User: The target is a bacterial HTH cro/C1-type domain-containing protein, possibly just one domain of it: MKKIETTDLKGFAEMMGVDYHLVLVKDQLIRKIKAECEKHQISQRKLAKRVPGLTHDRVSKIFNGQVGHMTVDKLIEILSHLDITAHITFEESEAA

The starting design is a 90-residue minibinder: MEELKKQLNLLLIIISFIEKKLKKFAKNKDKDKFEERNKRMKEFFENLIEKVSEMPDLSEEEKEKFKKEIKKLKKIYEQIYNKLKQLLSQ

Here is the predicted structure of the unmutated complex.
């Protein structure tokens, strides 16, 4: 079974030496952080004060998707301060 | 529509990883790899704008909206490139 693909972005990321899998993981984490902040009306400044070692400048970069230097560990930590526990599930890839 | 917007959001994250790569090349004074990545990025933006212009299920208004979004991403990237190019020159 073949899915509709994002092959242009995946191929481009790989050509540029970027791990597309990690891009997808960070996208999910960022979208959840933004949604929780919107849901609870938590401003970017308030989020920065809530999470130890997180500056307002770094929060602004998260909201703009500028997260190449930010670890998955840090994004999960930010979610924990929003009372969100991340867990991992695995999906088997189709052999191609 | 939703698929294209999702791809543009992912592209913004990809650009942030490319910034990390460009910074490393600039610090190492690897001009060839730095400019090669820039050339590939510029070509990708050109191809993406062309693809949006040729999408048959988008209205002219929708095409202009997406082209505007792509140009915003291009501007973000160009600011990164220009800043890091100064580092390459030191």
């Amino acid at each position: 079974m073949k899915k509709i693909e994002t092959t242009d972005l995946k191929g481009f990321a790989e050509m540029m030496g970027v791990d597309y899998h990690l891009v997808l993981v960070k996208d999910q984490l960022i979208r959840k952080i933004k949604a929780e902040c919107e849901k609870h009306q938590i401003s970017q400044r308030k989020l920065a004060k809530r999470v130890p070692g997180l500056t307002h400048d770094r929060v602004s970069k998260i909201f703009n998707g500028q997260v190449g230097h930010m670890t998955v560990d840090k994004l999960i930590e930010i979610l924990s301060h929003l009372d969100i526990t991340a867990h991992i599930t695995f999906e088997e890839s189709e052999a191609a | 529509m939703e698929e294209l917007k999702k791809q543009l959001n992912l592209l913004l994250i990809i650009i942030s990883f490319i910034e990390k790569k460009l910074k490393k090349f600039a610090k190492n004074k690897d001009k060839d790899k730095f400019e090669e990545r820039n050339k590939r990025m510029k070509e990708f933006f050109e191809n993406l704008i062309e693809k949006v212009s040729e999408m048959p299920d988008l209205s002219e208004e929708e095409k202009e909206k997406f082209k505007k979004e792509i140009k915003k991403l291009k501007k973000i990237y160009e600011q990164i490139y220009n800043k890091l190019k100064q580092l390459l020159s030191q």

How does it sit?

Model: Binder helix 1 lays L10, I13, I14, F17 and I18 across a largely hydrophobic target surface that includes L9, F12, M16, V23 and I30. Binder S16 hydrogen-bonds to the target's loop backbone at V67 and G68. Helix 2 lies alongside, covering target L9, F12, M15 and M16. All structures and outcomes here come from computation, with nothing measured.

User: Each step changes the parent, the best design so far. What does L11->V do?

Model: It ranks about the same, so the parent stays. In helix 1, binder L11 rests against target L9, which the shorter valine only grazes. Several other binder residues cover L9, which may make this contact dispensable.

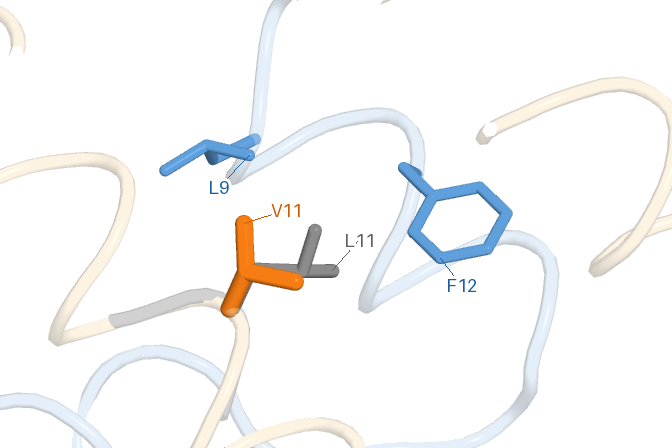
L11->V near target L9 and F12, with the old side chain gray, the new one orange and target residues blue. The close-ups each come from a single predicted structure, whose polar contacts are dashed; the description keeps to bonds found in a majority of the models.

User: What about E3->R + S16->D + F17->L?

Model: The ranking holds level, and the parent is unchanged. Binder position 3 has no lasting target contact either way. Aspartate at 16 keeps the hydrogen bond to target V67 but drops the one to G68. Leucine at 17 still meets target V18, L22 and G68, without the ring's reach to V23 and K26. Binder L10 and I13 pick up those two, perhaps compensating.

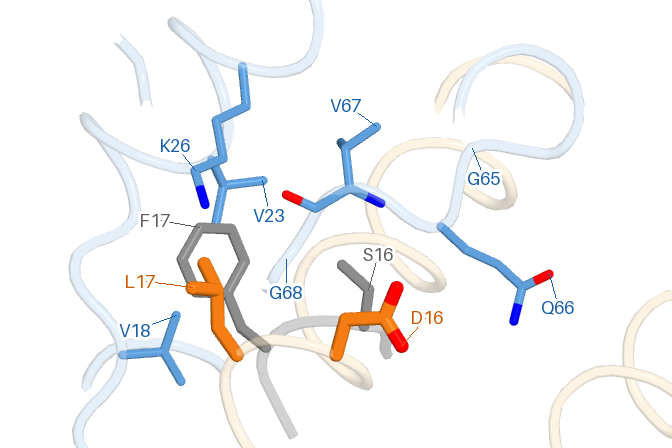
S16->D and F17->L with target V18, V23, K26 and the G65 to G68 loop.

User: And K51->D?

Model: No real difference, so it is not kept. The helix 2 lysine forms a salt bridge with target D8, whereas aspartate merely brushes target K3 and I4. That charge pair apparently contributes little, as is common where water competes for both partners.

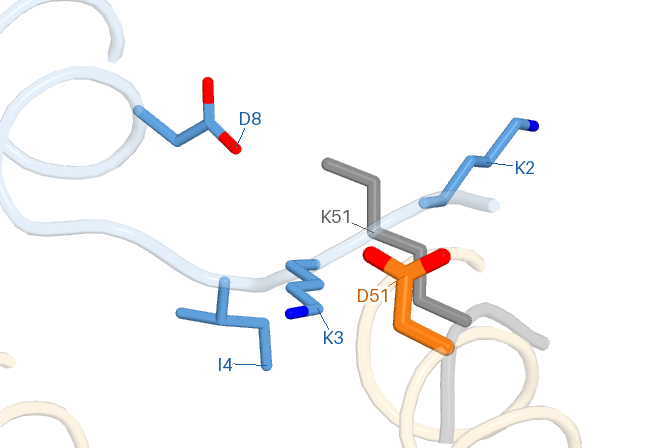
K51->D beside target K2, K3, I4 and D8.

User: How does I14->K fare?

Model: Far worse, and it is rejected. Binder I14 sits in the middle of the helix 1 face, among target L9, F12, A13, Y20 and V23. With lysine, the prediction finds no reliable pose. The likely reason is the cost of stripping water from a charge and burying it among nonpolar groups.

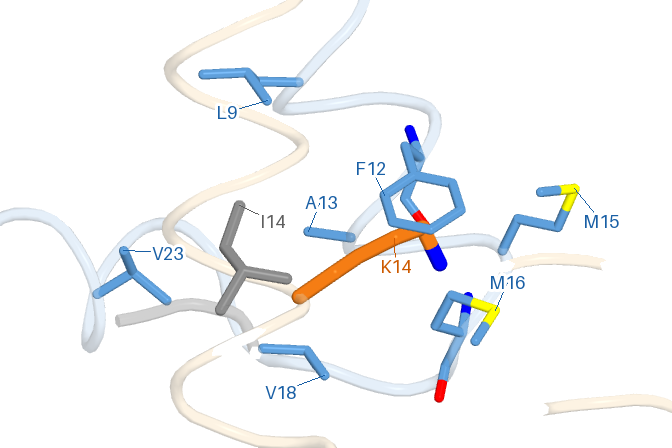
I14->K laid onto the parent's pose, among target L9, F12, A13, M16 and V23.

User: What happens with I13->W?

Model: It ranks worse, leaving the parent in place. Tryptophan keeps the isoleucine's contacts with target V23, D27, I30 and G65, adds V67 and hydrogen-bonds to D27. However, binder I14 loses target F12, and binder F17 loses target G68. The bulky ring may disturb how the helix seats.

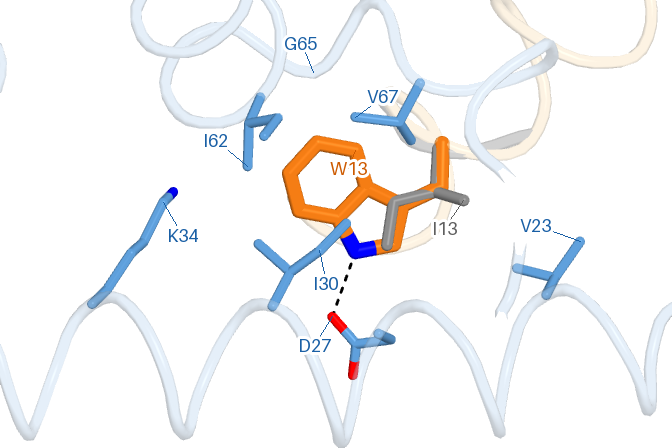
I13->W among target V23, D27, I30, G65 and V67.

User: And R40->A + L48->F?

Model: This pair ranks alongside the parent and is set aside. Both sit in helix 2. Binder R40 touches target M15 and M16 and hydrogen-bonds to the M15 backbone, while alanine retains only M16. Neither residue at binder 48 touches the target consistently. The arginine's bond seems expendable.

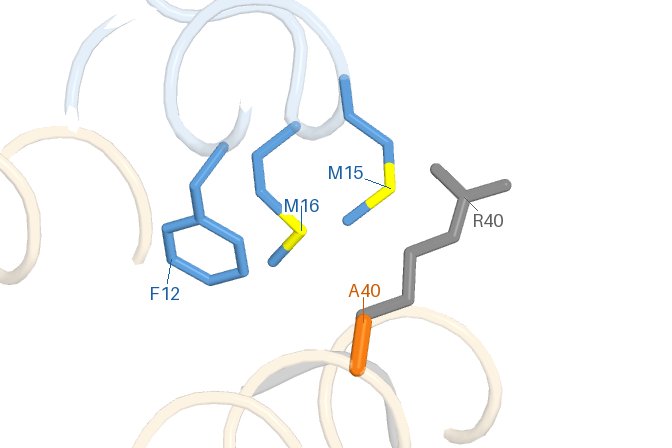
R40->A with target F12, M15 and M16.

User: What does L12->A do?

Model: It ranks better and becomes the parent. In helix 1, binder L12 lies against target N64 and G65, which alanine hardly reaches. Contacts alone don't explain the gain. Possibly leucine crowds this polar spot, while alanine leaves room and favors a helix.

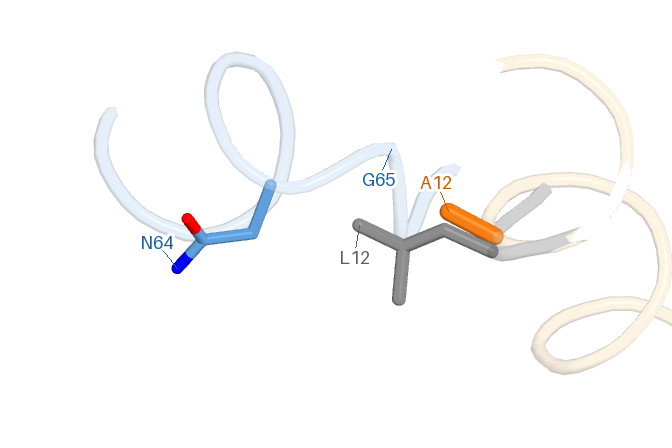
L12->A next to target N64 and G65.

User: What about I18->V + E19->Q + F44->A?

Model: The result is far worse, and all three are dropped. Shortening binder I18 keeps target M16 but loses F12. Replacing the ring at binder 44 keeps target F12 but loses L9. Binder position 19 stays clear of the target. Thinning both helices over one hydrophobic patch plausibly does the damage, despite new contacts from neighbors, but no single change can be blamed.

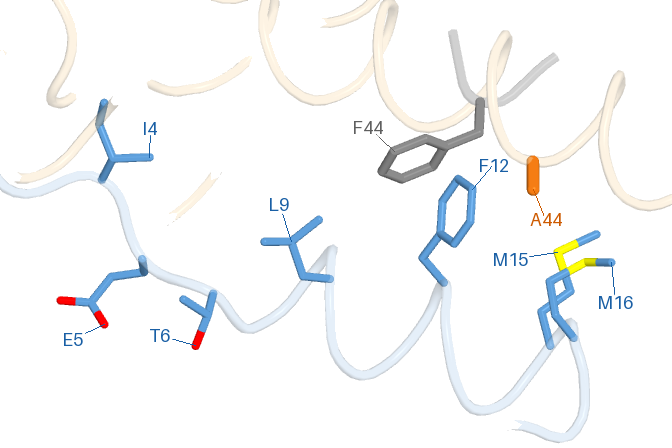
F44->A with target L9, F12, M15 and M16.

User: And Q7->W + R40->M?

Model: They rank about even with the parent, which stays. Tryptophan at binder 7, early in helix 1, adds target I4 to the glutamine's contact with L9. Methionine at binder 40 covers target M15 and M16 without the hydrogen bond. Binder F44 meanwhile loses target L9, so the extra hydrophobic surface may just redistribute the packing.

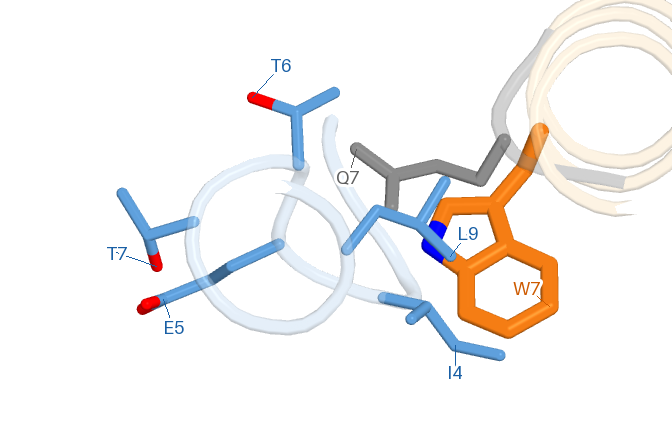
Q7->W with target I4, T6, T7 and L9.

User: How about K20->V + L48->F?

Model: This step ranks better, and both changes carry forward. Valine at binder 20 gives up the lysine's hydrogen bond to target G68 but still lies against G68 and H69. Binder F48 now reaches target T7, whose backbone also gains a hydrogen bond from binder Q7. A compact, uncharged residue may suit the loop. L48->F brought no gain in its earlier pairing, but the parent differed, so the credit remains unassigned.

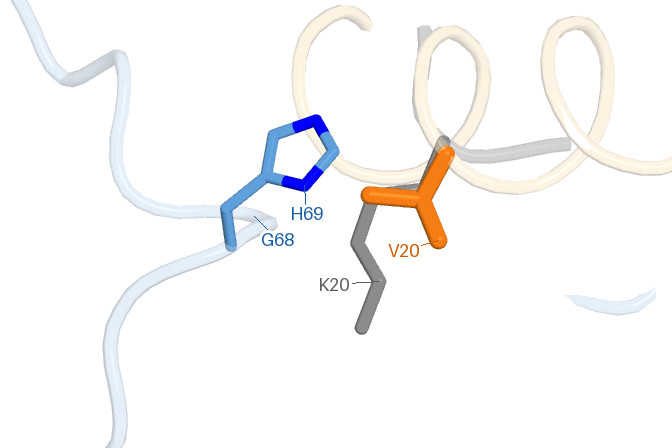
K20->V beside target G68 and H69.

User: What comes of E3->T + S16->Y + R40->N?

Model: It ranks worse and is discarded. In the parent, binder S16 hydrogen-bonds to the backbone of target G65, V67 and G68. Tyrosine trades all three for one bond to target Q66. Binder position 3 loses its contact with target T6, and position 40 its bond to target M15. The tyrosine is my main suspect, since a large ring would fit that loop poorly, though it is not isolated.

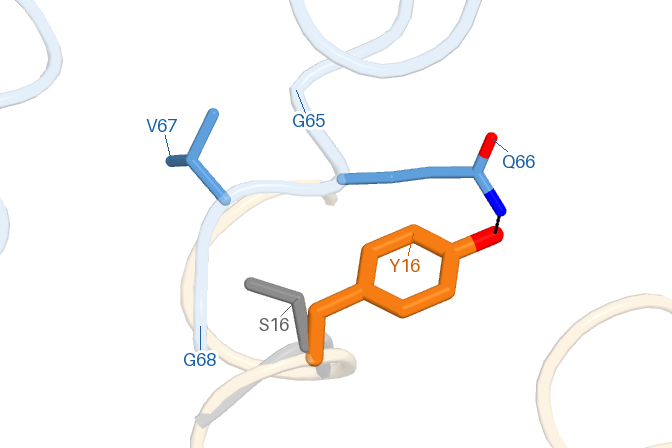
S16->Y with target G65, Q66, V67 and G68.

User: And L10->I + N47->L + I76->N?

Model: The trio ranks better, giving a new parent. Isoleucine at binder 10 keeps target L9, L24 and D27 and adds Y20, while binder I14 regains target A13. Binder 47 in helix 2 has no stable contact before or after, and binder 76 in helix 3 loses a faint one with target Q66. Snugger hydrophobic packing could explain the gain, but so could effects on the binder's own fold.

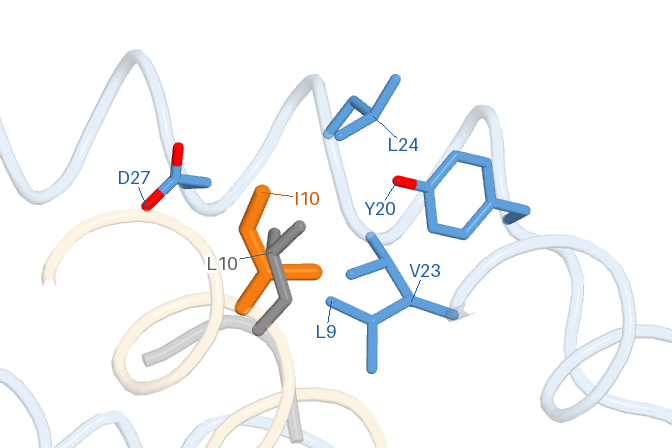
L10->I among target L9, Y20, V23, L24 and D27.

User: What does I13->E + I18->V do?

Model: It ranks worse, so the parent stands. Glutamate at binder 13 loses target V23 and puts a negative charge near target D27, which should repel it. Valine at binder 18 again loses target F12. Either could hurt. Together with the tryptophan result, this suggests position 13 prefers a medium-sized aliphatic side chain.

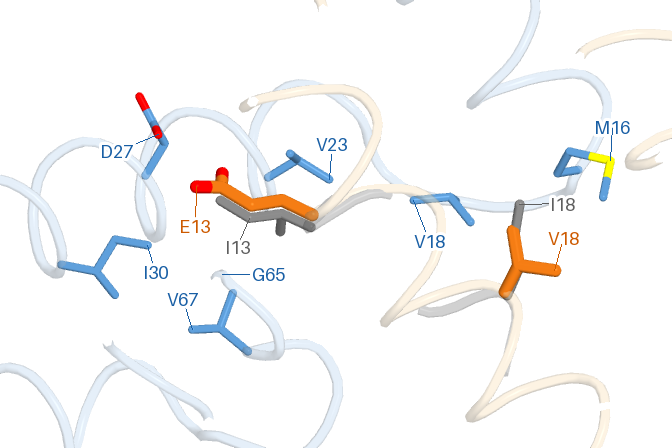
I13->E and I18->V with target M16, V18, V23, D27 and I30.

User: What about R40->A alone?

Model: The ranking barely moves, and arginine stays. Alanine loses target M15, hydrogen bond included, but touches target I4 and M16. Binder E36 and R37 pick up target M1, suggesting that the target's N-terminal tail can rearrange here.

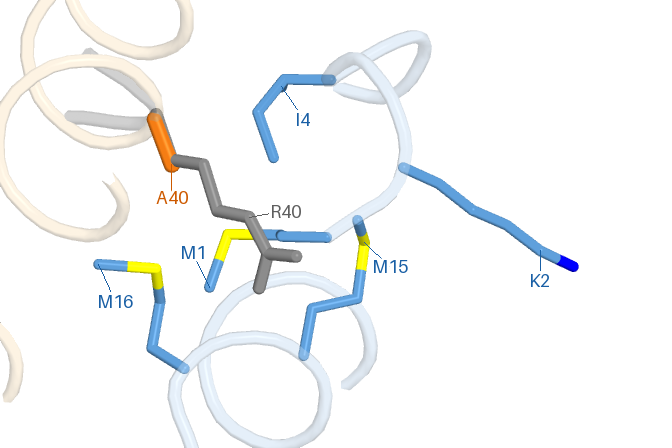
R40->A with target M1, K2, I4, M15 and M16.

User: And R37->L?

Model: It ties with the parent and is not adopted. Both side chains at this helix 2 position lean on target M16, so a nonpolar stretch seems sufficient. Binder R40 swaps its backbone bond from target M15 to K2, and binder K21 loses its bond to target G17, with no net effect.

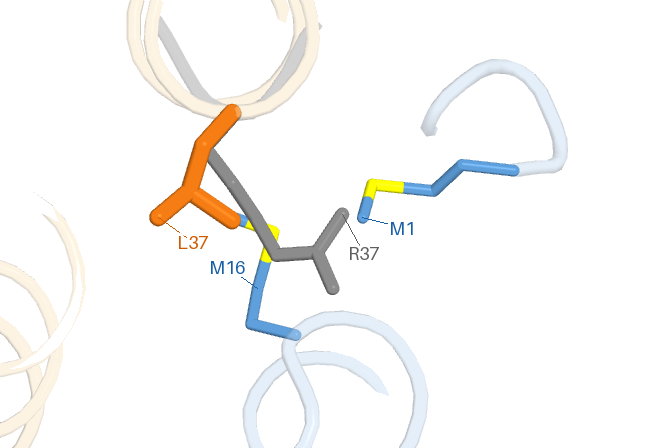
R37->L near target M1 and M16.

User: How does R40->V fare?

Model: About the same, so the parent remains. Valine exchanges the arginine's hold on target M15 for contacts with target M1 and I4, keeping M16. As with alanine, this suggests position 40 needs neither charge nor length.

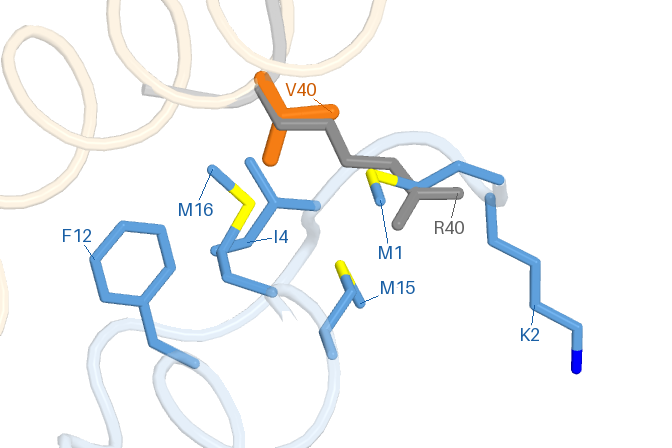
R40->V with target M1, I4, F12, M15 and M16.

User: What about N9->E?

Model: It ranks no better or worse and is left out. In helix 1, binder N9 only skims target D27, while glutamate makes a salt bridge with target R31. Gaining this charge pair matters as little as losing the one at binder 51.

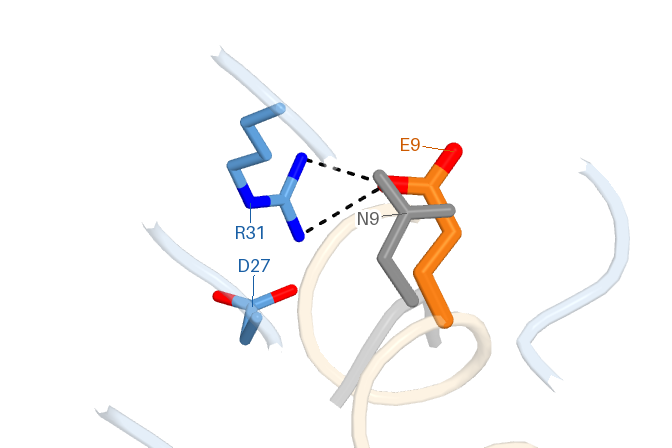
N9->E near target D27 and R31.

User: And K23->E + R37->Y + F44->I?

Model: These rank better and are all kept. Binder 23 in helix 1, previously out of contact, now hydrogen-bonds to target H69. Tyrosine at binder 37 still covers target M16, adding a bond to its backbone and contact with M1. Isoleucine at binder 44 keeps target F12 but loses L9, as alanine did, so that contact is evidently not essential. Binder E36 and R40 also bond to the target's M1 backbone, with R40 leaving M15. The new polar contacts may help, but their shares cannot be separated.

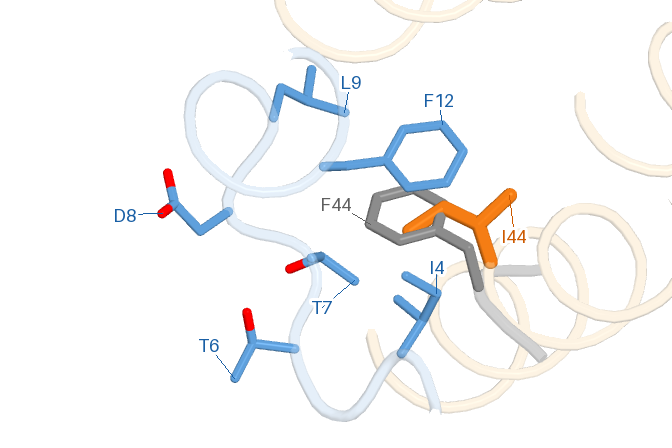
F44->I with target I4, T6, T7, L9 and F12.

User: Which design is best overall?

Model: The one from that step, which ranks far better than the start and has a confidently predicted interface. It carries L10->I + L12->A + K20->V + K23->E + R37->Y + F44->I + N47->L + L48->F + I76->N.

Its sequence is: MEELKKQLNILAIIISFIEVKLEKFAKNKDKDKFEEYNKRMKEIFELFIEKVSEMPDLSEEEKEKFKKEIKKLKKNYEQIYNKLKQLLSQ

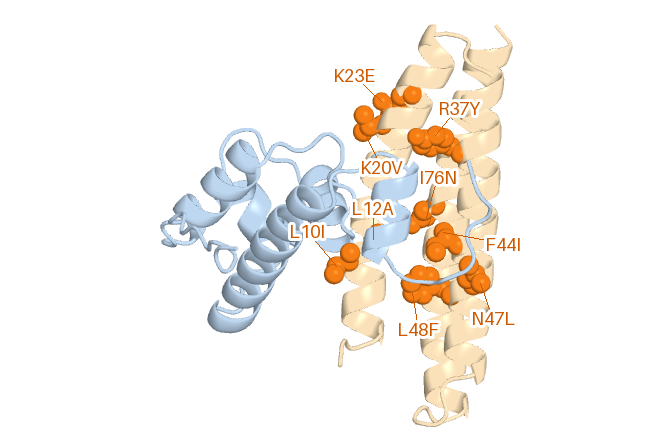
The whole final complex, with the target pale blue, the binder pale orange and side chains that differ from the start as orange spheres.

User: So what does this target want from a binder?

Model: The predictions favor a hydrophobic stripe on helix 1, with isoleucines at binder 10, 13, 14 and 18 and phenylalanine at 17, covering target L9, F12, M16, V23 and I30. Position 14 looks the most sensitive, while leucine at 17 is tolerated in one combination.

Beside the target's N64 to H69 loop, they favor compact binder residues: alanine at 12, serine at 16 to hydrogen-bond to the backbone, and valine at 20. Farther along, binder E23 offers a hydrogen bond to target H69.

On helix 2, the best design places Y37 over target M16, I44 over target F12, and L47 and F48 along the target's N-terminal stretch. Apart from L12->A, all the retained changes arrive in groups, so their individual worth is uncertain. Binder 40 is permissive, and salt bridges from binder 9 or 51 bring no evident benefit.

The predictions argue against lysine at binder 14 and tryptophan at 13. On the weaker evidence of combined changes, they also disfavor an acid at 13 near target D27, a large ring at 16, and trimming 18 to valine, especially alongside alanine at 44.